# Exploring an antibody interface with a DUF2024 protein

The target is a DUF2024 family protein from Pseudomonadaceae.

Target sequence: MEVKIFDTHVRTRDGRYLHFDVLVTEELGARAGEFARRWLAGRGIDEADISQGHCSYCHSEIATAEVAEAIRLHGHYILPLEGC

Starting antibody Fv, each chain numbered sequentially: VH: EVQLVESGGGLVQPGGSLRLSCAASGFTFKRSSLNWVRQAPGKGLEWVGEIQPEAHRGTTHYAESVKGRFTISRDDSKNSLYLQMNSLKTEDTAVYYCARESKGFEDDGYSGYALDPWGQGTTVTVSS VL: DIVMTQTPLSLSVTPGQPASISCKSSQSLVDAMGQSDLNWVLQKPGQSPQRLIYEASKRLSGVPDRFSGSGSGTDFTLKISRVEAEDVGVYYCMQDLVGPTFGQGTKLEIK

Predicted structure:
Amino acid sequence: MEVKIFDTHVRTRDGRYLHFDVLVTEELGARAGEFARRWLAGRGIDEADISQGHCSYCHSEIATAEVAEAIRLHGHYILPLEGC
Amino acid sequence: EVQLVESGGGLVQPGGSLRLSCAASGFTFKRSSLNWVRQAPGKGLEWVGEIQPEAHRGTTHYAESVKGRFTISRDDSKNSLYLQMNSLKTEDTAVYYCARESKGFEDDGYSGYALDPWGQGTTVTVSS
Amino acid sequence: DIVMTQTPLSLSVTPGQPASISCKSSQSLVDAMGQSDLNWVLQKPGQSPQRLIYEASKRLSGVPDRFSGSGSGTDFTLKISRVEAEDVGVYYCMQDLVGPTFGQGTKLEIK
């Protein structure tokens, strides 16, 4: 399963910095931002809490078994990298 | 403080090769995307290419004008970025800058202009 | 590559007067979070470039409020409400949706 990596950077108004990837199949690439916002909301960070945001396609790779299973179940996978 | 210092520029003949280096300090190099940008004499800025951090498998992207001739690499243990330039043309004559990620985010704990995306540059002259 | 086209390429302005610079991209700069990934950069004479505006309209800290950016998608404008002598240099629009690319530059001079 090939996945697209959306490199996501968020700065909150209270000064937190979050760096994470949104992994999706090409079919769901247009929803990467929605998945990013959903994940942030689940962590108590809504749109009003965000002072800066960036989410763009980085590259594609072959999914690991863990990532592939998450995509089958939920349509996406979030890879925390920093501040999460 | 963020510092980026380019080196390795010089005079080279068309068709020749040259390797540029960029020494970095003052930030977490291994987590950063790095870029090469050039400026021909009397001309504007031109992006050359980028290299992503290891978390993104060190993926590289290049401007069409240098694709197939230039190769970007990094050594996270030395906080160093490299540009291997092959098959050089006279139009490659420029000052070459290395730059850190330009995504517009403020650095940790500073609300100001803390991201310095640019070194001082190193000059490459391609001439017969 | 995303092509960035600036107009004008040169601008001569009386101090205290406004200036306006246009930038067009060959494709939409809207990222997956809905922001336009467009920056304005100033290179003063003899200096390395410095960024003034990010996300099309947001000023970096320390940038005077006489600088304003506007636009979205493919069409962007930088305005200087009252040009000062220290504003001389070359202004570039720069996209960072993918690997950054620059407009040709607009040289601002005082007449």
């Amino acid at each position: 399963m090939e996945v697209k990596i959306f490199d996501t950077h968020v700065r909150t108004r209270d000064g937190r910095y979050l760096h994470f990837d949104v992994l999706v199949t090409e079919e769901l690439g247009a929803r990467a931002g929605e998945f990013a916002r959903r994940w942030l909301a689940g962590r108590g960070i809504d749109e009003a809490d965000i002072s800066q945001g960036h989410c763009s396609y980085c590259h594609s790779e072959i999914a690991t078994a863990e990532v592939a299973e998450a995509i089958r179940l939920h349509g996406h996978y979030i890879l925390p990298l920093e501040g999460c | 403080e963020v510092q980026l210092v380019e080196s390795g520029g010089g005079l080279v003949q068309p068709g020749g090769s040259l390797r540029l280096s960029c020494a970095a300090s003052g930030f977490t190099f291994k987590r950063s995307s790095l870029n090469w940008v050039r400026q021909a004499p009397g001309k504007g800025l031109e992006w050359v290419g980028e290299i992503q951090p290891e978390a993104h498998r060190g993926t590289t992207h290049y401007a069409e004008s240098v694709k197939g001739r230039f190769t970007i690499s990094r050594d996270d243990s030395k906080n160093s970025l490299y540009l291997q330039m092959n098959s050089l043309k006279t139009e490659d004559t420029a000052v070459y800058y290395c730059a850190r990620e330009s995504k517009g985010f403020e650095d940790d704990g500073y609300s100001g202009y803390a991201l310095d995306p640019w070194g001082q540059g190193t000059t490459v002259t391609v001439s017969s | 590559d995303i092509v960035m086209t600036q107009t004008p390429l040169s601008l001569s302005v009386t101090p205290g007067q406004p200036a306006s610079i246009s930038c067009k991209s060959s494709q939409s700069l809207v990222d997956a979070m809905g922001q336009s990934d467009l920056n304005w950069v100033l290179q003063k004479p003899g200096q390395s470039p410095q960024r003034l505006i990010y996300e099309a309209s947001k000023r970096l800290s320390g940038v005077p409020d006489r600088f304003s950016g506007s636009g979205s998608g493919t069409d962007f404008t930088l305005k200087i409400s009252r040009v000062e002598a220290e504003d001389v240099g070359v202004y570039y629009c720069m996209q960072d949706l993918v690997g950054p690319t620059f407009g040709q530059g607009t040289k601002l001079e005082i007449k």

All structures and binding effects here are computed predictions that only experiments could confirm.

## The heavy loops and light CDR1

Candidate 1. How do heavy glutamate 106 to tyrosine, heavy aspartate 107 to asparagine and light alanine 32 to lysine affect recognition of the target? Heavy Glu106 grazes target Arg11 and Gln52, and heavy Asp107 has no steady contact. Light Ala32 rests against target Cys55, and their backbones share a hydrogen bond.

Result: Predicted recognition suffers greatly, and the starting design remains the baseline. No reliable bound arrangement emerges, so there are no new contacts to show which swap is responsible.

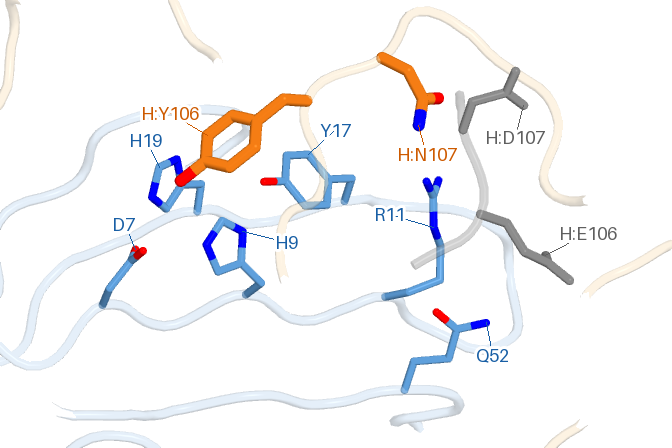
Heavy glutamate 106 to tyrosine and aspartate 107 to asparagine are overlaid on the baseline pose near target Arg11 and Gln52, with old side chains gray, new ones orange and target residues blue. Throughout, dashed lines are the polar contacts of just the one model drawn; some don't hold up in repeat predictions, and the text doesn't count them.

Candidate 2. Do heavy glutamine 52 to tryptophan and heavy histidine 56 to threonine make a weaker or stronger partner? Heavy Gln52 touches target Cys58. Heavy His56 nestles among target Asp7, Asp21, Cys58 and His59, hydrogen bonding to Asp21.

Result: Much weaker, the prediction suggests, and the baseline stands. The antibody cannot be placed with confidence. Threonine may fall short of target Asp21, or tryptophan may crowd the site.

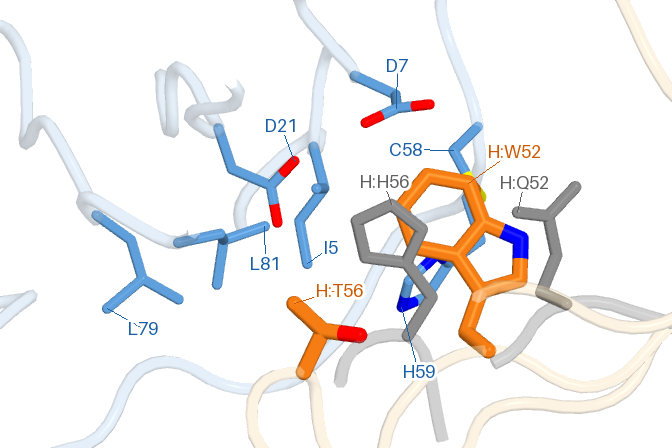
Heavy histidine 56 to threonine and glutamine 52 to tryptophan appear with target Asp7, Asp21, Cys58 and His59.

Candidate 3. If the baseline acquires only light alanine 32 to isoleucine, which way does binding move? The alanine lies backbone to backbone with target Cys55.

Result: Sharply downward, by prediction, so the swap is dropped. The bound pose is uncertain. Isoleucine branches right beside the backbone, a shape that may interfere with this close pairing.

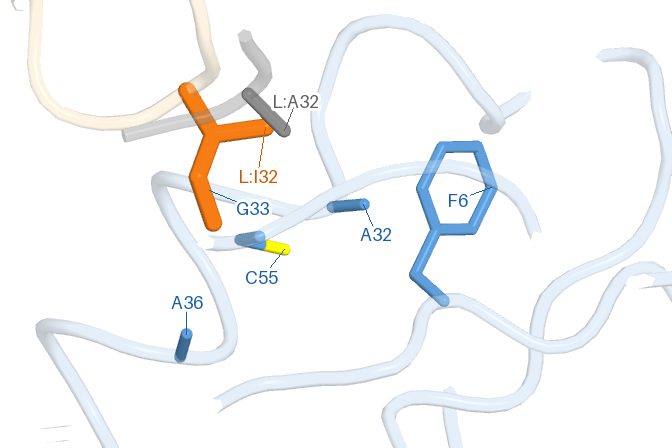
Light alanine 32 to isoleucine is overlaid on the baseline pose beside target Phe6, Gly33 and Cys55.

Candidate 4. Where does heavy phenylalanine 105 to proline belong: stronger binder, weaker binder or no change? The aromatic ring lies against target His9, Gln52 and Gly53.

Result: Essentially no predicted change, and the baseline keeps phenylalanine. Proline only brushes target Arg11, Tyr17 and Glu82. The ring seems dispensable here, though the contacts do not explain why.

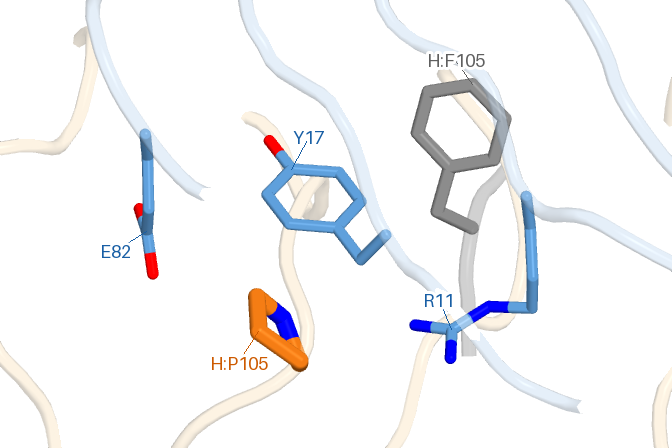
Heavy phenylalanine 105 to proline appears near target Arg11, Tyr17 and Glu82, with the baseline overlaid on the new pose.

## Around the target strand from Ser51 to Ser56

Candidate 5. Would you expect light aspartate 31 to tyrosine, light methionine 33 to aspartate and light tyrosine 54 to phenylalanine to help engagement? Light Asp31 hydrogen bonds to the target Cys55 backbone, and light Tyr54, in the framework, to target Gln52. Light Met33 contacts target Arg37, His54 and Cys55.

Result: No, they are predicted to hinder it severely, and none is kept. No dependable complex is found. Removing two hydrogen-bonding groups and putting a charge into a packing site could each contribute.

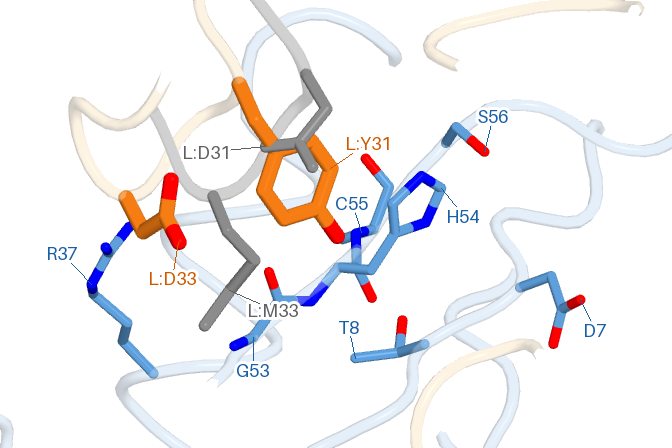
Light methionine 33 to aspartate and aspartate 31 to tyrosine are overlaid on the baseline pose near target Arg37, His54 and Cys55.

Candidate 6. What happens to recognition with heavy phenylalanine 105 to valine, heavy glycine 109 to valine and light aspartate 31 to tyrosine? Heavy Phe105 meets target His9, Gln52 and Gly53, heavy Gly109 has no regular partner, and light Asp31 bonds to the target Cys55 backbone.

Result: Modelled recognition suffers badly, with no trustworthy pose, and the baseline holds. Light Tyr31 also appears in candidate 5, which makes it a suspect, but neither candidate isolates it.

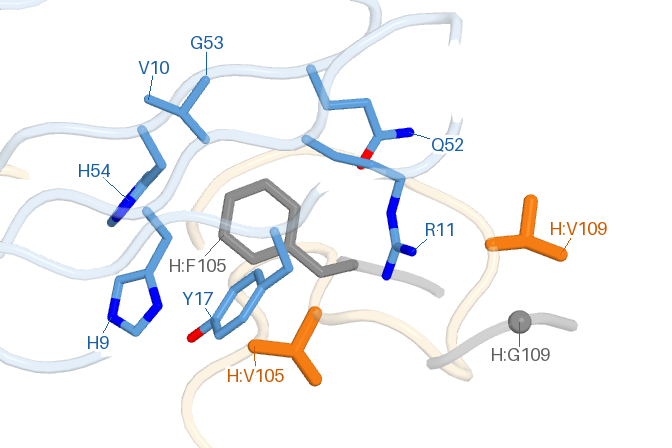
Heavy phenylalanine 105 to valine and glycine 109 to valine are shown with target His9, Arg11 and Gln52.

Candidate 7. Is the variant with heavy phenylalanine 105 to tyrosine and light aspartate 37 to isoleucine a weaker or stronger partner? Heavy Phe105 touches target His9, Gln52 and Gly53, while light Asp37 hydrogen bonds to target His54.

Result: Apparently neither, as computed, so the baseline is unchanged. Heavy Tyr105 still meets target His9, and light Ile37 touches target His54 without the hydrogen bond. Light Tyr54 stops packing against target Gln52, and light Leu97 loses its backbone bond to target Ser56. These contacts may be minor, or their loss may be offset.

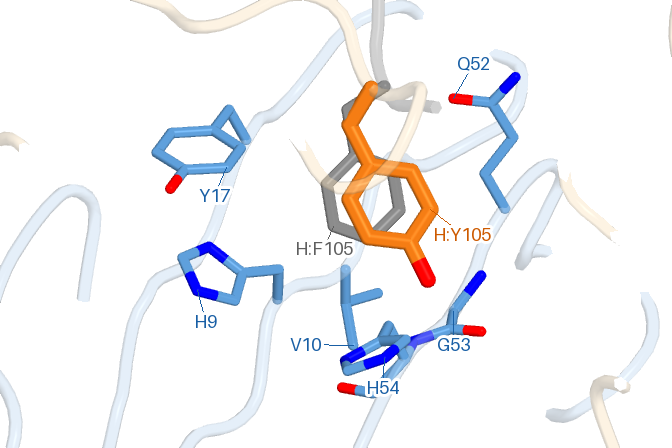
Heavy phenylalanine 105 to tyrosine is shown among target His9, Gln52 and Gly53.

Candidate 8. Suppose the baseline takes heavy arginine 57 to histidine, light methionine 33 to threonine and light tyrosine 54 to glycine: where does binding go? Heavy Arg57 forms a salt bridge with target Glu61. Light Met33 lies against target Arg37, His54 and Cys55, and light Tyr54 against target Gln52.

Result: Far downward, the calculation indicates, and all are discarded. The antibody's placement is unresolved. Each swap shortens a contacting side chain, so lost reach is a plausible cause.

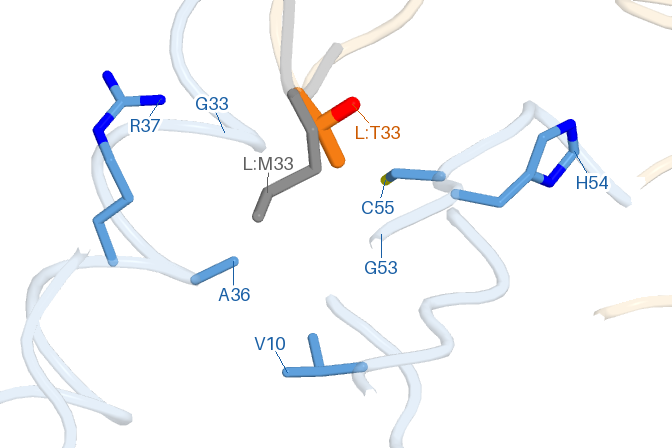
Light methionine 33 to threonine appears beside target Arg37, His54 and Cys55.

Candidate 9. How would you sort heavy serine 102 to threonine with light alanine 32 to glutamine: stronger, weaker or no change? Heavy Ser102 makes no lasting target contact, and light Ala32 pairs with target Cys55.

Result: A stronger predicted binder, and both swaps enter the baseline. Light Gln32 preserves the pairing and reaches target Phe6, Ala30, Ala32 and Gly33. It hydrogen bonds to the backbones of target Gly29 and Gly33, while its own backbone bonds to target Arg37. Heavy Phe105 gains contact with target Val10, and light Asp31 a hydrogen bond to target His54. Since heavy Thr102 still lacks a steady partner, glutamine's flexible, polar reach is the likelier cause, though it is not tested alone.

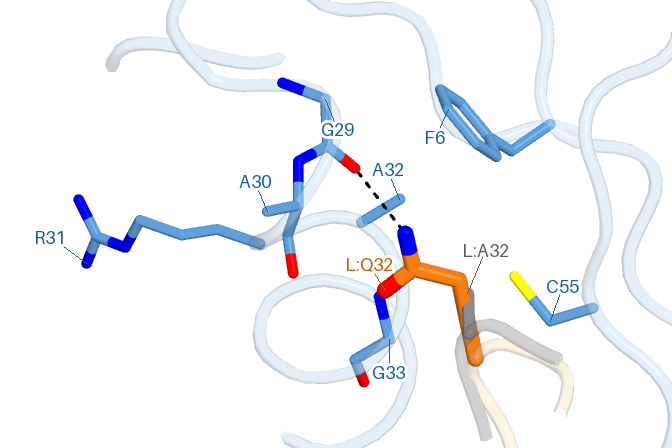
Light alanine 32 to glutamine is shown with target Phe6, Gly29, Gly33 and Cys55.

## Heavy CDR3 and CDR2

Candidate 10. Should heavy phenylalanine 105 to tryptophan, heavy aspartate 107 to asparagine and heavy glycine 112 to aspartate help engagement? In this baseline, heavy Phe105 touches target His9 through Arg11, Tyr17, and Gln52 through His54. Heavy Asp107 forms a salt bridge with target Arg11, and heavy Gly112 has no stable contact.

Result: No, they are expected to hinder it greatly, and the baseline stays. No convincing pose emerges. A bulkier ring, a lost charge pair or a loop strained by losing glycine could be responsible.

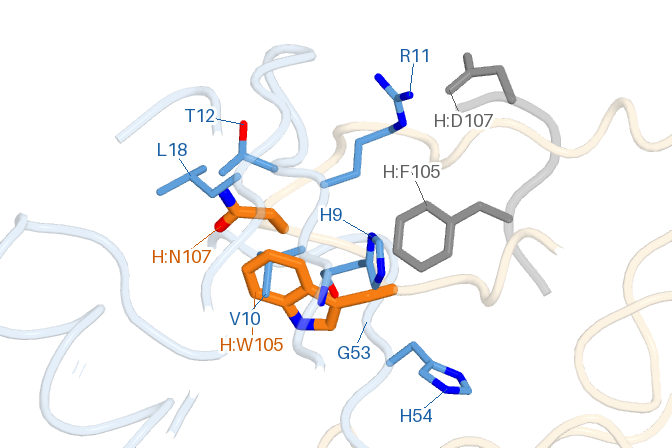
Heavy phenylalanine 105 to tryptophan and aspartate 107 to asparagine are overlaid on the baseline pose near target His9, Val10 and Arg11.

Candidate 11. Can you work out how heavy lysine 103 to tyrosine affects recognition? The lysine lies against target His9 and His54.

Result: Predicted recognition suffers severely, so lysine stays. The complex cannot be modelled reliably. A broad, rigid ring may not fit where the slender, flexible lysine meets the histidines, and the lost charge may also matter.

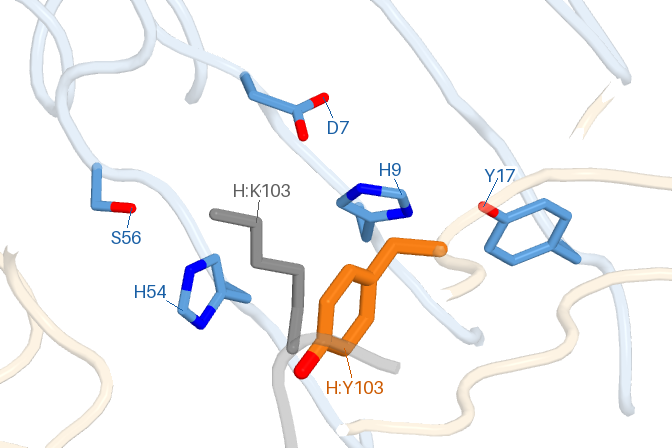
Heavy lysine 103 to tyrosine is overlaid on the baseline pose near target Asp7, His9 and His54.

Candidate 12. Does heavy arginine 57 to asparagine give a weaker or stronger partner? The arginine rests against target Glu61 in a salt bridge.

Result: Far weaker, it appears from the model, and arginine is retained. The pose is unreliable, but short, neutral asparagine cannot preserve the salt bridge, which probably explains the drop.

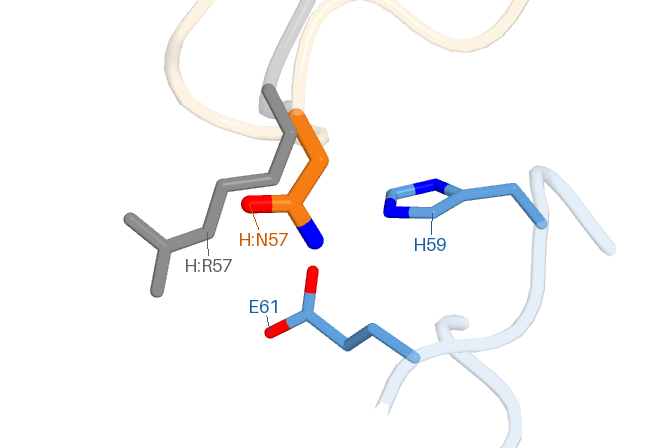
Heavy arginine 57 to asparagine is overlaid on the baseline pose beside target His59 and Glu61.

## The target helix and neighbouring strands

Candidate 13. If the baseline acquires light glutamine 32 to alanine, light methionine 33 to phenylalanine and light aspartate 37 to glutamate, which way does binding move? Light Gln32 spans target Phe6, Cys55 and the stretch around Gly33. Light Met33 touches target Gly53 through Cys55, and light Asp37 hydrogen bonds to target His54.

Result: Upward, by prediction, and this becomes the baseline. Light Phe33 keeps methionine's contacts and adds target Thr8, Val10, Gly33, Ala36 and Arg37, with a backbone hydrogen bond to the last. Light Ala32 retains only target Cys55. Neither light Glu37 nor light Asp31 hydrogen bonds to target His54, and heavy Phe105 leaves target Val10. An aromatic ring filling the space between helix and strands plausibly outweighs these losses, although its effect is not isolated.

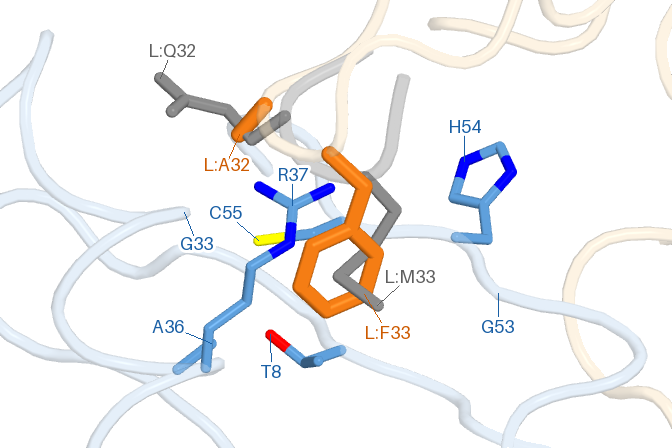
Light methionine 33 to phenylalanine and glutamine 32 to alanine appear with target Thr8, Ala36, Arg37 and Cys55.

Candidate 14. Which bin suits light alanine 32 to tyrosine, light phenylalanine 33 to glutamate and light glutamate 55 to lysine: stronger, weaker or no change? Light Ala32 pairs with target Cys55, light Phe33 sits between helix and strands, and light Glu55 hydrogen bonds to the target Gly53 backbone.

Result: A much weaker predicted binder, leaving the baseline intact. The pose shifts, with light Tyr32 meeting target Phe6, Glu26, Gly29 and Tyr57. Light Glu33 only skims target Cys55, and light Lys55 finds no steady partner. Heavy Asp107 gains a hydrogen bond to target Gln52, but light Asp31 loses its bond to target Cys55, and heavy Gln52 and Lys103 part from target Cys58 and His54, respectively. Lost aromatic packing and the charge reversal may both contribute.

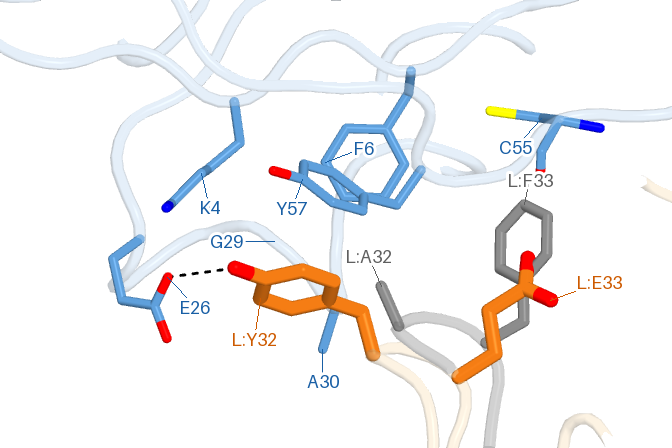
Light phenylalanine 33 to glutamate and alanine 32 to tyrosine appear near target Phe6, Glu26 and Cys55, with the baseline overlaid on the new pose.

Candidate 15. Would you expect heavy glutamate 106 to serine to help engagement? The glutamate makes only glancing contact with target Arg11.

Result: Yes, it is predicted to help, and serine joins the baseline. Heavy Ser106 hydrogen bonds to target Gln52 through both backbone and side chain, suggesting that a short polar residue suits this spot. Heavy Arg31 trades its salt bridge with target Glu82 for a bond to the target Leu81 backbone. Heavy Glu101 now touches target His9, and light Ala32 target Phe6. Heavy Gln52 leaves target Cys58, and light Lys58 loses its bond to target Ser51.

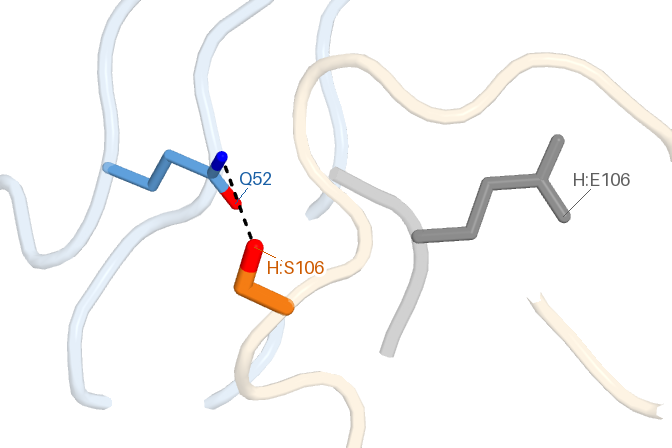
Heavy glutamate 106 to serine appears beside target Gln52, with the previous baseline overlaid on the new pose.

## The whole interface

Candidate 15 is the best design, with a confidently modelled interface and far better predicted binding than the start. It carries heavy serine 102 to threonine, heavy glutamate 106 to serine, light methionine 33 to phenylalanine and light aspartate 37 to glutamate.

Final sequence: VH: EVQLVESGGGLVQPGGSLRLSCAASGFTFKRSSLNWVRQAPGKGLEWVGEIQPEAHRGTTHYAESVKGRFTISRDDSKNSLYLQMNSLKTEDTAVYYCARETKGFSDDGYSGYALDPWGQGTTVTVSS VL: DIVMTQTPLSLSVTPGQPASISCKSSQSLVDAFGQSELNWVLQKPGQSPQRLIYEASKRLSGVPDRFSGSGSGTDFTLKISRVEAEDVGVYYCMQDLVGPTFGQGTKLEIK

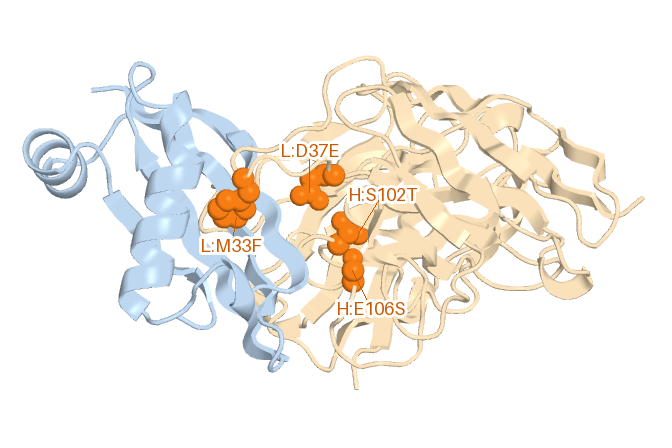
The final complex shows the target in pale blue and the antibody in pale orange, with side chains that differ from the start as orange spheres.

On the light chain, the predictions favor hydrogen bonds along the target strand from Ser51 to Ser56, including those from light Asp31 and the light 32 backbone to target Cys55. Alanine or glutamine suits light 32. Combined swaps point to an aromatic ring at light 33 and suggest that light 37 can do without its hydrogen bond.

On the heavy chain, they favor long, positive side chains at 57 and 103, with arginine facing target Glu61 and lysine against target His9 and His54. A small hydrogen-bonding residue suits heavy 106, beside target Gln52. Heavy His56, bonded to target Asp21, looks worth keeping, though it is never changed alone, while heavy 105 tolerates some variation.

The predictions argue most directly against isoleucine at light 32, tyrosine at heavy 103 and asparagine at heavy 57. With less certainty, because other swaps accompany them, they also discourage tyrosine at light 31 and acidic or small polar residues at light 33.